# Side-chain swaps in an antibody Fv against putative collectin-10

The target was putative collectin-10 from Stichopus japonicus.

Target sequence: MASVQGELLRCNRTQYKLPDEYATLANPPSAVDCSLGYEAVFEHCYTLLNGTYYPRAAQTACEQTGGTLAEVRDDVTNGAIYNFTVSQDRLAETIIGVQCGEDCNDLMTLDNSKQNFTAWEECEPNVKHEKCVVTNFKSSGGKRKAQWNNVRCDNQTGNAKVYQAICQMKDACPGVRYADIGITFRETKGGELAHSIENCTKGGKAAV

Starting Fv, numbered sequentially along each chain: VH: EVQLQQSGAELVKPGASVKLSCTASGFDDDLGVWHWVKQRPEQGLEWIGRIDIESGEIKYDPKFQGKATITADTSSNTAYLQLSSLTSEDTAVYYCARGNLMSYWGQGTTLTVSS VL: DIVLTQSQKFMSTSVGDRVSVTCKASQNVKYKLAWYQQKPGQSPKALIYSVVKRASGVPDRFTGSGSGTDFTLTISNVQSEDLAEYFCQQYNSDPLTFGGGTKLEIK

This is the structural model for those sequences.
Amino acid sequence: MASVQGELLRCNRTQYKLPDEYATLANPPSAVDCSLGYEAVFEHCYTLLNGTYYPRAAQTACEQTGGTLAEVRDDVTNGAIYNFTVSQDRLAETIIGVQCGEDCNDLMTLDNSKQNFTAWEECEPNVKHEKCVVTNFKSSGGKRKAQWNNVRCDNQTGNAKVYQAICQMKDACPGVRYADIGITFRETKGGELAHSIENCTKGGKAAV
Amino acid sequence: EVQLQQSGAELVKPGASVKLSCTASGFDDDLGVWHWVKQRPEQGLEWIGRIDIESGEIKYDPKFQGKATITADTSSNTAYLQLSSLTSEDTAVYYCARGNLMSYWGQGTTLTVSS
Amino acid sequence: DIVLTQSQKFMSTSVGDRVSVTCKASQNVKYKLAWYQQKPGQSPKALIYSVVKRASGVPDRFTGSGSGTDFTLTISNVQSEDLAEYFCQQYNSDPLTFGGGTKLEIK
């Protein structure tokens, strides 16, 4: 019998699915010493700000703690952010360091470099004037698992929401890429960064 | 509003079993970790164990292995603690807590084991 | 098991004072240490996690410090509502363990 169900869902984009190997790392090894107030997940240091923010204000708030809105360049960092929000008992929509350019098919980092990685929820992005990005969004009936939604950046029209913000510190240098199925860290002593020097000295200033 | 509501006080005889419950409301999803914690006035707080709803993993403090059984029913947002072969040492207040950091606590259930 | 020792079982102070509650771990717990407050007749309430991060709604007069094995909860400008028992708790390794508690009384 042809049914009314056939009228329901008409968008072309399927939901991002976080690979299982990057989800639910309840106690990942830490090779990084973080500044006080930040905690390591994989190779990065994160903190969740107290309170909630309109997305446009969140970067400045992160900078006041010595960090920036978290960068999300691949499945590994997308999973790290998800796992961190779970570990902190704050699994919710969370502002990340991704913004739309002219539209949300052309993403940028906060420093206006090209953003290649995406993790959109089903049918997202869907509103062209919503140029800021949150993770841990869910559609009706879904689960929050590192999927993205575009949202309003500020409350100029009175319809914007506030969200929590996740901040990231400058990276310590892991000895090996995270991107393989195995998470590879070198253990570090307190006060020193990872022992590998490849790309770390070029990608940012080593902490301490 | 997030709440954890625990079952009422229990008075039971030595050797029996009891099943305590903790029901969550106001949480955005059914994910999370449930903990059970025992408190006696002179013994402080003792972690009994946890159940991780997403993975199904259950962990116990070895001191409670065989004494305690933790289960959960995601359809009712309820976690359970079953205690078997009760003795006077099991007389305590039992708390449920939710979250990796135990951010949310129930009101506690008083269990009295007495002849 | 990681043993957490709170050497002071009781402390007495006055409104407006500064007081420090200490916790010593038997092994390095890194920054995976939390503090809980339990007021008389109530459930524990989270105060501090990750050694230094205040939980939601916790006044800034509560601060945490320390690292590794030695940790301190400091209450500045003590208020009468701070009458409670304070516990440290480590979450670095299973089983999760609590300190024995420190009861703070307000004169």
């Amino acid at each position: 019998m042809a049914s009314v169900q056939g009228e329901l869902l008409r968008c072309n984009r399927t939901q991002y699915k976080l690979p299982d190997e990057y989800a639910t790392l309840a106690n990942p090894p830490s090779a990084v010493d973080c500044s006080l107030g930040y905690e390591a997940v994989f190779e990065h240091c994160y903190t969740l700000l107290n309170g909630t923010y309109y997305p446009r204000a969140a970067q400045t708030a992160c900078e006041q703690t010595g960090g920036t809105l978290a960068e999300v360049r691949d499945d590994v960092t997308n999973g790290a952010i998800y796992n961190f929000t779970v570990s902190q008992d704050r699994l919710a929509e969370t502002i990340i360091g991704v913004q739309c350019g002219e539209d949300c098919n052309d993403l940028m980092t906060l420093d206006n470099s090209k953003q290649n990685f995406t993790a959109w929820e089903e049918c997202e992005p869907n509103v062209k004037h919503e140029k800021c990005v949150v993770t841990n969004f869910k559609s009706s009936g879904g689960k929050r698992k590192a999927q993205w939604n575009n949202v309003r950046c500020d409350n100029q029209t009175g319809n914007a929401k506030v969200y929590q913000a996740i901040c990231q510190m400058k990276d310590a240098c892991p000895g090996v890429r995270y991107a393989d199925i195995g998470i590879t860290f070198r253990e570090t002593k307190g006060g020193e960064l990872a022992h590998s020097i490849e790309n770390c000295t070029k990608g940012g200033k080593a902490a301490v | 509003e997030v709440q954890l509501q625990q079952s009422g006080a229990e008075l039971v005889k030595p050797g029996a079993s009891v099943k305590l419950s903790c029901t969550a409301s106001g949480f955005d999803d059914d994910l999370g970790v449930w903990h059970w914690v025992k408190q006696r006035p002179e013994q402080g707080l003792e972690w009994i164990g946890r159940i991780d709803i997403e993975s199904g993993e259950i962990k116990y403090d070895p001191k409670f292995q065989g004494k305690a059984t933790i289960t959960a029913d995601t359809s009712s947002n309820t976690a359970y603690l079953q205690l078997s072969s009760l003795t006077s040492e099991d007389t305590a207040v039992y708390y449920c807590a939710r979250g990796n950091l135990m951010s949310y606590w129930g009101q506690g259930t008083t269990l009295t084991v007495s002849s | 098991d990681i043993v957490l020792t709170q050497s002071q079982k009781f402390m007495s102070t006055s409104v407006g004072d500064r007081v420090s509650v200490t916790c010593k771990a038997s092994q390095n717990v890194k920054y995976k240490l939390a503090w809980y407050q339990q007021k008389p007749g109530q459930s524990p309430k989270a105060l501090i996690y990750s050694v230094v991060k205040r939980a939601s709604g916790v006044p800034d007069r509560f601060t945490g410090s320390g690292s590794g094995t030695d940790f301190t909860l400091t209450i500045s400008n003590v208020q009468s509502e701070d009458l409670a028992e304070y516990f440290c708790q480590q979450y670095n390794s299973d089983p999760l363990t609590f300190g024995g508690g420190t009861k703070l009384e307000i004169k």

Structures were computed rather than measured, and every effect on binding reflects a model's judgment of the predicted interface.

## The CDR3 loops

The first mutant combined VH G99T and N100D. G99 had grazed target D89, while N100 had rested on S87 and made hydrogen bonds to the V86 backbone and, through its own backbone, to D89. The pair was predicted to be very harmful, and the parent sequence was kept. No reliable pose emerged. An added negative charge near D89 may have been repelled, or threonine may have crowded the loop.

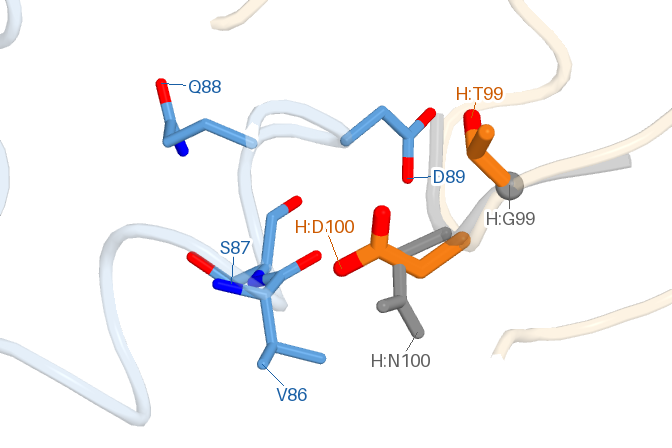
VH N100D and G99T overlaid on the parent pose near target V86, S87, Q88 and D89, with old side chains gray, new ones orange and target residues blue. Throughout, dashed lines are the polar contacts of just the one model drawn; only those that persist from model to model count as bonds in the text.

VL N92Y replaced a CDR3 residue with no stable target contact. It was predicted to be harmless but no improvement, and was not adopted. Tyrosine found no lasting partner either, which probably explained the indifference. Elsewhere, VL Y49 gained a hydrogen bond to target R90, and the VH S103 backbone lost one to D89.

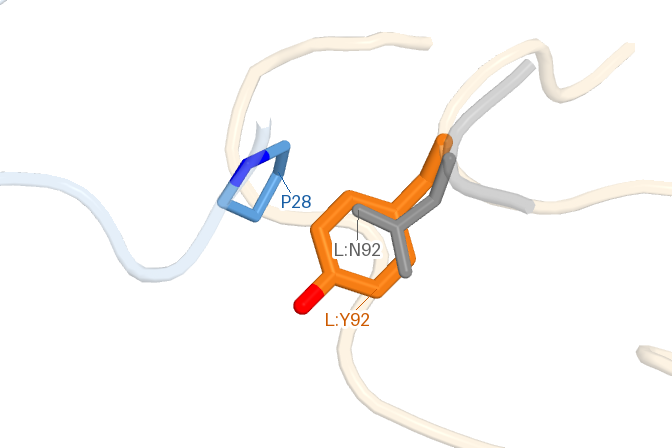
VL N92Y beside target P28.

## VL CDR2 and neighboring loops

VL K53A shortened a lysine that had lain against target G37 and hydrogen-bonded to T47 and the L48 backbone. The swap was expected to hurt badly and was discarded. The model could not place the Fv with confidence, plausibly because alanine had neither the reach nor the donor group for those bonds.

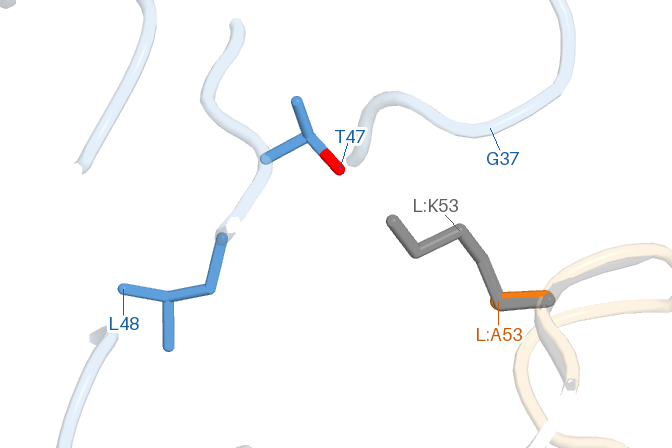
VL K53A overlaid on the parent pose near target G37, T47 and L48.

VH L31I and M102L were tested together. L31 had brushed target Y82 and L91, and M102 had brushed D89. This mutant ranked level with the parent sequence, which stayed. I31 settled against L91, L102 remained marginal, and the VH S103 backbone bond to D89 disappeared. Both swaps preserved hydrophobic character and roughly the same size, perhaps why so little changed.

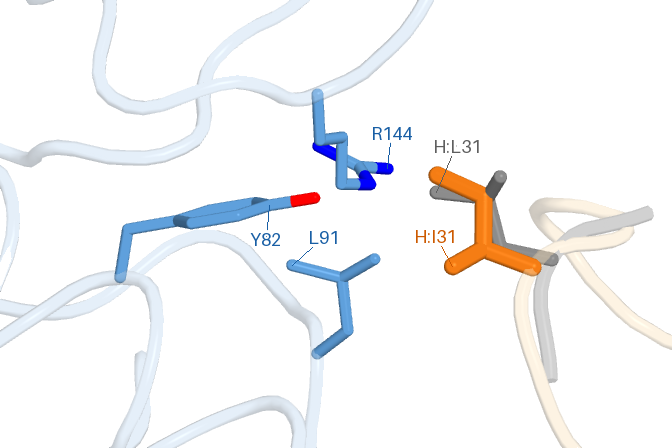
VH L31I with target Y82, L91 and R144.

VL K53I put a branched hydrophobic residue where lysine had touched target G37, T47 and L48. It was predicted to diminish binding sharply and was rejected. Again there was no dependable pose. Since isoleucine did no better than alanine, bulk alone seemed unable to replace lysine's long reach and polar tip.

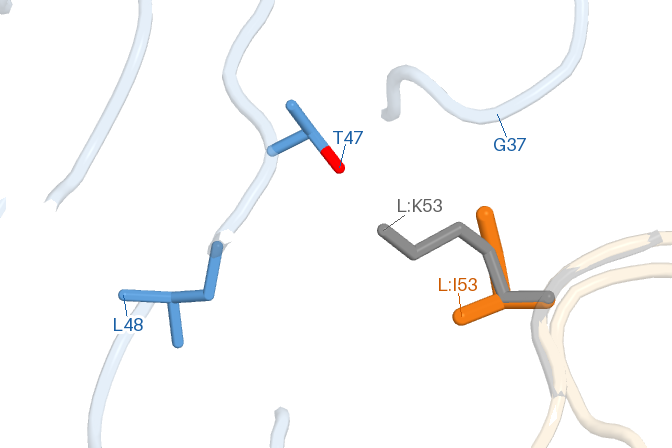
VL K53I overlaid on the parent pose near target G37, T47 and L48.

## VL CDR1 and VH CDR2

VL Y31Q replaced a tyrosine that had leaned on target L36. It was expected to enhance affinity, and the mutant became the parent sequence. Glutamine kept the L36 contact and added a hydrogen bond to the C34 backbone. The pose shifted: VL N28 bonded to target D33, and VL K32 and Y91 met E39. Meanwhile, VH D28 lost its salt bridge to R144 and VH S103 its backbone bond to D89. A slimmer, flexible amide probably suited the exposed backbone of this target loop better than a ring.

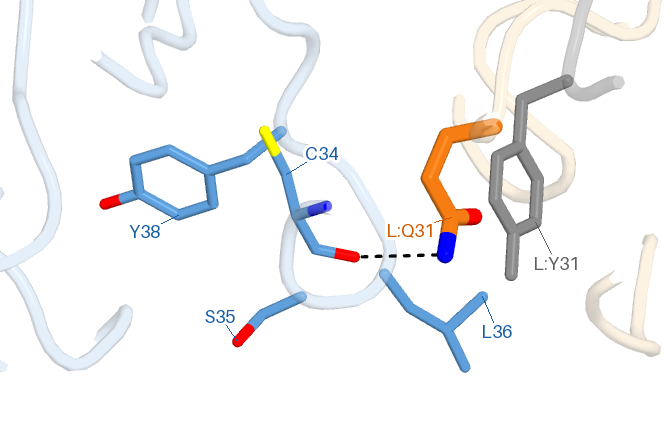
VL Y31Q with target C34, S35, L36 and Y38.

Next door, VL K32N changed the lysine now resting on target E39. The mutant ranked lower and was dropped. Asparagine hardly reached E39, and the pose moved, breaking the VL Y91 contacts with E39 and the VL N28 bond to D33. New salt bridges from VH D28 to K138 and R144, and a VL Q31 bond to the S35 backbone, did not compensate. Lysine's length and positive charge likely suited this acidic spot.

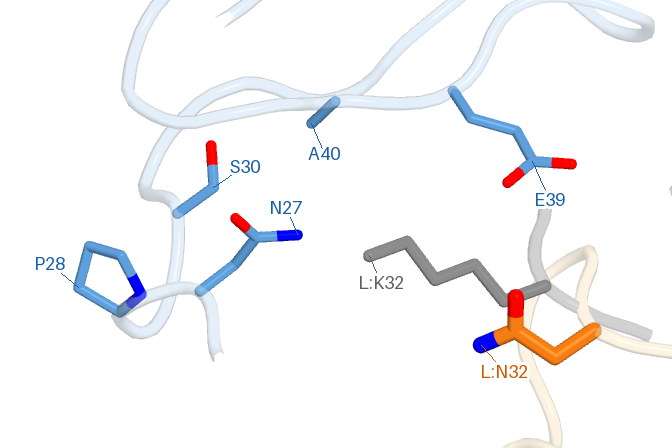
VL K32N with target N27, P28, S30, E39 and A40.

VH E54Q was paired with VL Q31F. E54 had formed a salt bridge with target K145, and Q31 had touched L36 and bonded to the C34 backbone. Together they were expected to reduce affinity greatly, so neither was retained. Q54 only skimmed A23, and F31 kept just the L36 contact. In the shifted pose, VL N28 and K32 also lost D33 and E39, respectively. Each swap removed a polar interaction, so either could have been responsible.

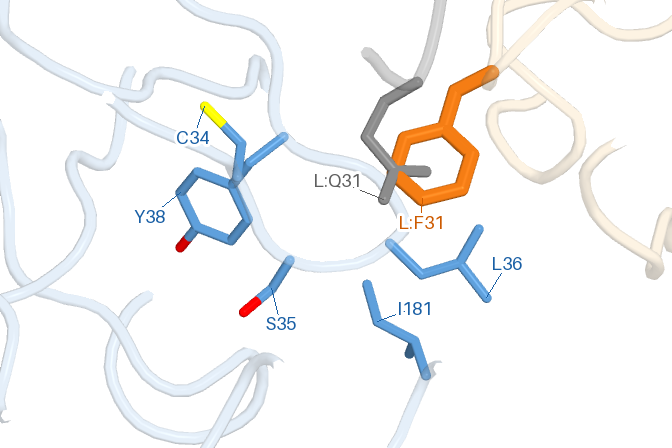
VL Q31F with target C34, S35, L36, Y38 and I181.

## Around target N27, E39 and D89

VH G99N and VL Y91W enlarged two CDR3 residues. G99 had been just within reach of target D89, while Y91 had both pressed against and hydrogen-bonded to E39. The mutant ranked far lower, leaving the parent sequence unchanged. Yet N99 packed against D89, W91 kept the E39 interactions and bonded to N27 through its backbone, and VL K30 reached S30. Only the packing of VL S50 on E39 was lost, so the contacts did not explain the drop.

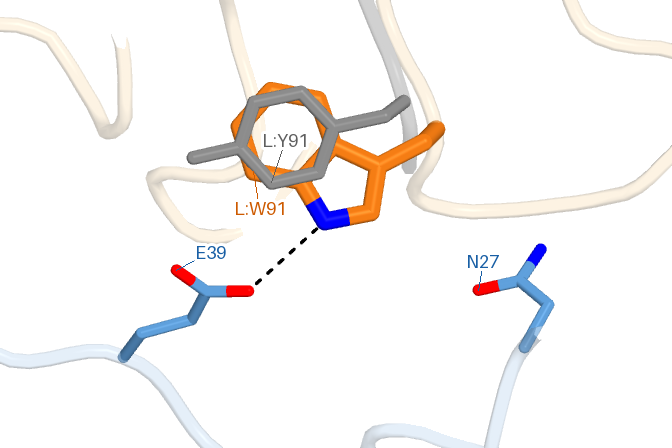
VL Y91W with target N27 and E39.

VH R50L replaced an arginine lying against target A26. Predicted to be strongly harmful, it was set aside. Leucine made no persistent target contact, suggesting that arginine's reach mattered. The penalty was large for such modest packing, so R50 may also have supported the surrounding loops.

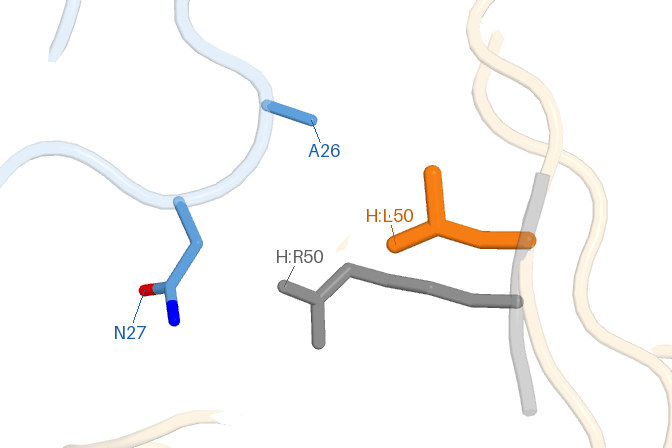
VH R50L with target A26 and N27.

VH S103T added a methyl group to a serine hydrogen-bonded to target D89. The predicted effect was neutral, and the parent sequence stood. Threonine made the same bond, so the shared hydroxyl appeared to be sufficient.

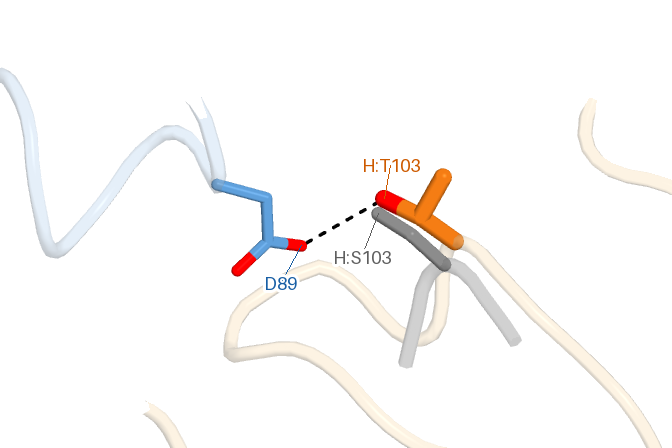
VH S103T with target D89.

Another mutant carried VH L101D and VL K32Y. L101 had packed against target Q88 and bonded to D89 through its backbone, while K32 had lain on E39. The combination was expected to hurt severely and was abandoned. It yielded no trustworthy pose. Placing a carboxylate near D89 and removing a positive charge near E39 were both plausible causes.

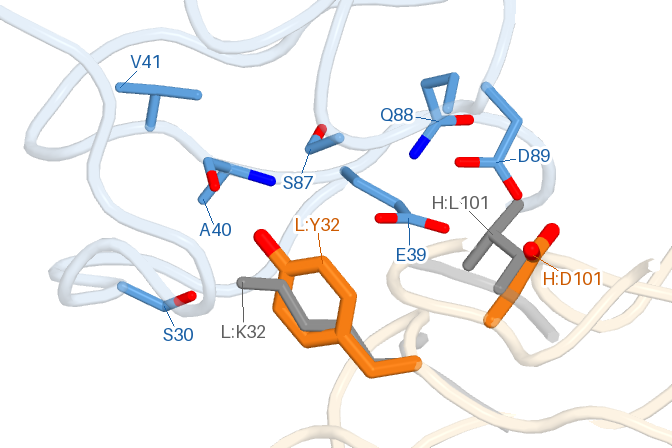
VL K32Y and VH L101D overlaid on the parent pose near target S30, E39, A40, V41, S87, Q88 and D89.

## Along target S30 to L36

VH G32A and VL V51I each added a carbon. G32 had lightly touched target V86, and V51 had rested on L36. The pair was predicted to boost binding, and both swaps entered the parent sequence. A32 had no stable target contact, while I51 stayed on L36. VL Q31 gained a bond to D33, VH N100 switched its bond from the V86 backbone to that of S87, and VH L31 moved from L91 to D89. Better hydrophobic fit or a stiffer VH loop could have contributed, but neither swap was tested alone.

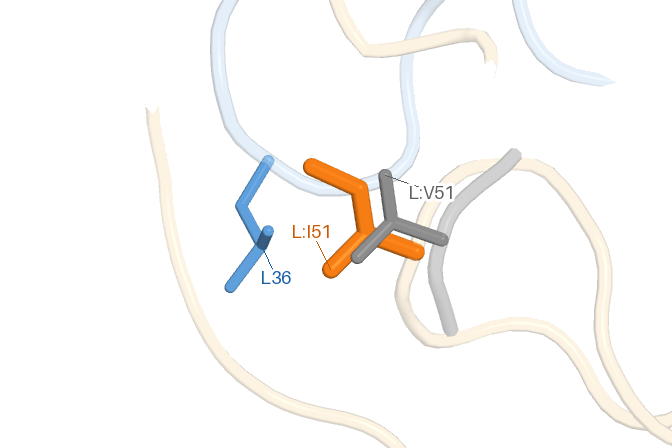
VL V51I with target L36.

VL K30Y and K53T replaced two lysines. K30 had bonded to the target S30 backbone and lain against D33. K53 had bonded to T47 and the L48 backbone, though close to the like-charged R90. This mutant ranked lower and was not kept. Y30 spread over S30, V32 and D33 without the hydrogen bond, T53 lost touch with the target, and VH E54 gained a salt bridge to K143. A pose survived here, but the lost hydrogen bonds probably outweighed any relief from repulsion.

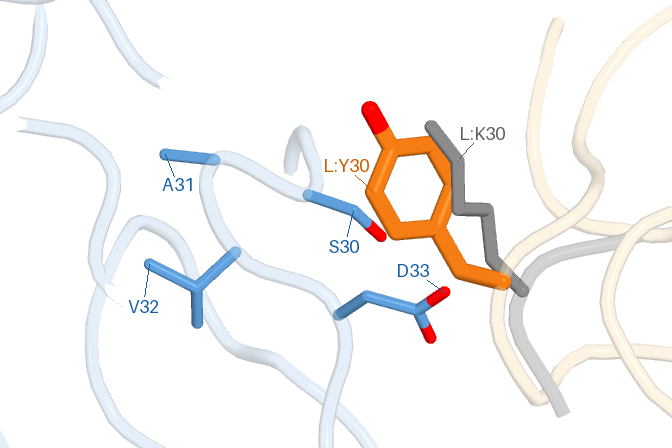
VL K30Y with target S30, A31, V32 and D33.

VH R50K was combined with VL Q31F. By now R50 only grazed target N27, whereas Q31 bonded to D33 and the C34 backbone and packed against C34 and Y38. Predicted binding fell steeply, and the parent sequence was retained. K50 had no steady partner, F31 touched only L36, and VL N28 and K30 lost their bonds to D33 and S30. Phenylalanine's inability to hydrogen-bond may have unsettled CDR1, but the earlier R50L result made R50K suspect too.

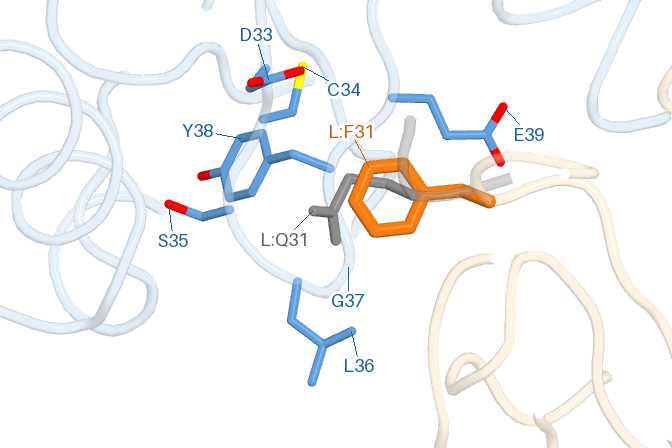
VL Q31F with target D33, C34, S35, L36, G37, Y38 and E39.

## What the target favors

The best design carried VL Y31Q, VL V51I and VH G32A. It ranked far higher than the start, with a confidently predicted interface.

Final Fv: VH: EVQLQQSGAELVKPGASVKLSCTASGFDDDLAVWHWVKQRPEQGLEWIGRIDIESGEIKYDPKFQGKATITADTSSNTAYLQLSSLTSEDTAVYYCARGNLMSYWGQGTTLTVSS VL: DIVLTQSQKFMSTSVGDRVSVTCKASQNVKQKLAWYQQKPGQSPKALIYSIVKRASGVPDRFTGSGSGTDFTLTISNVQSEDLAEYFCQQYNSDPLTFGGGTKLEIK

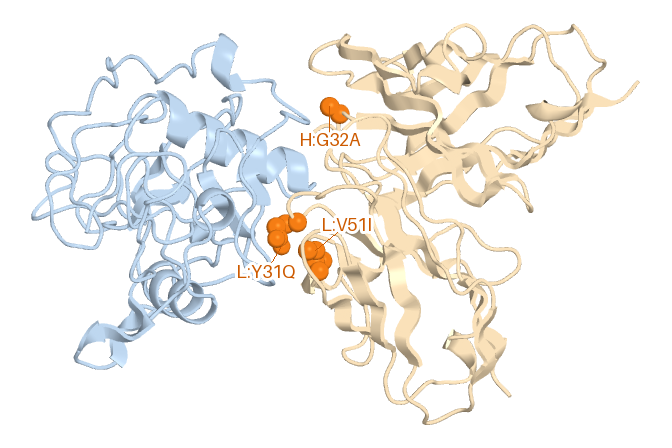
The whole final complex, with the target pale blue, the binder pale orange and side chains differing from the start as orange spheres.

The predictions favored polar partners for target S30, D33 and C34, supplied by VL N28, K30 and especially Q31, beside hydrophobic VL I51 and V52 on L36. Target E39 was served by the long, basic VL K32 and the hydroxyls of VL S50 and Y91. Lysine at VL 53, reaching T47 and L48, was preferred over every replacement tried.

In VH, the favored arrangement placed neutral N100 and L101 along target S87 to D89, a small hydroxyl residue at 103 beside D89, and acidic E54 opposite K145, with arginine retained at 50.

The predictions argued against shortening VL K32 or K53 and replacing VH R50. On evidence from paired swaps only, they also disfavored acidic residues near target D89, enlarging VH G99, and phenylalanine at VL 31.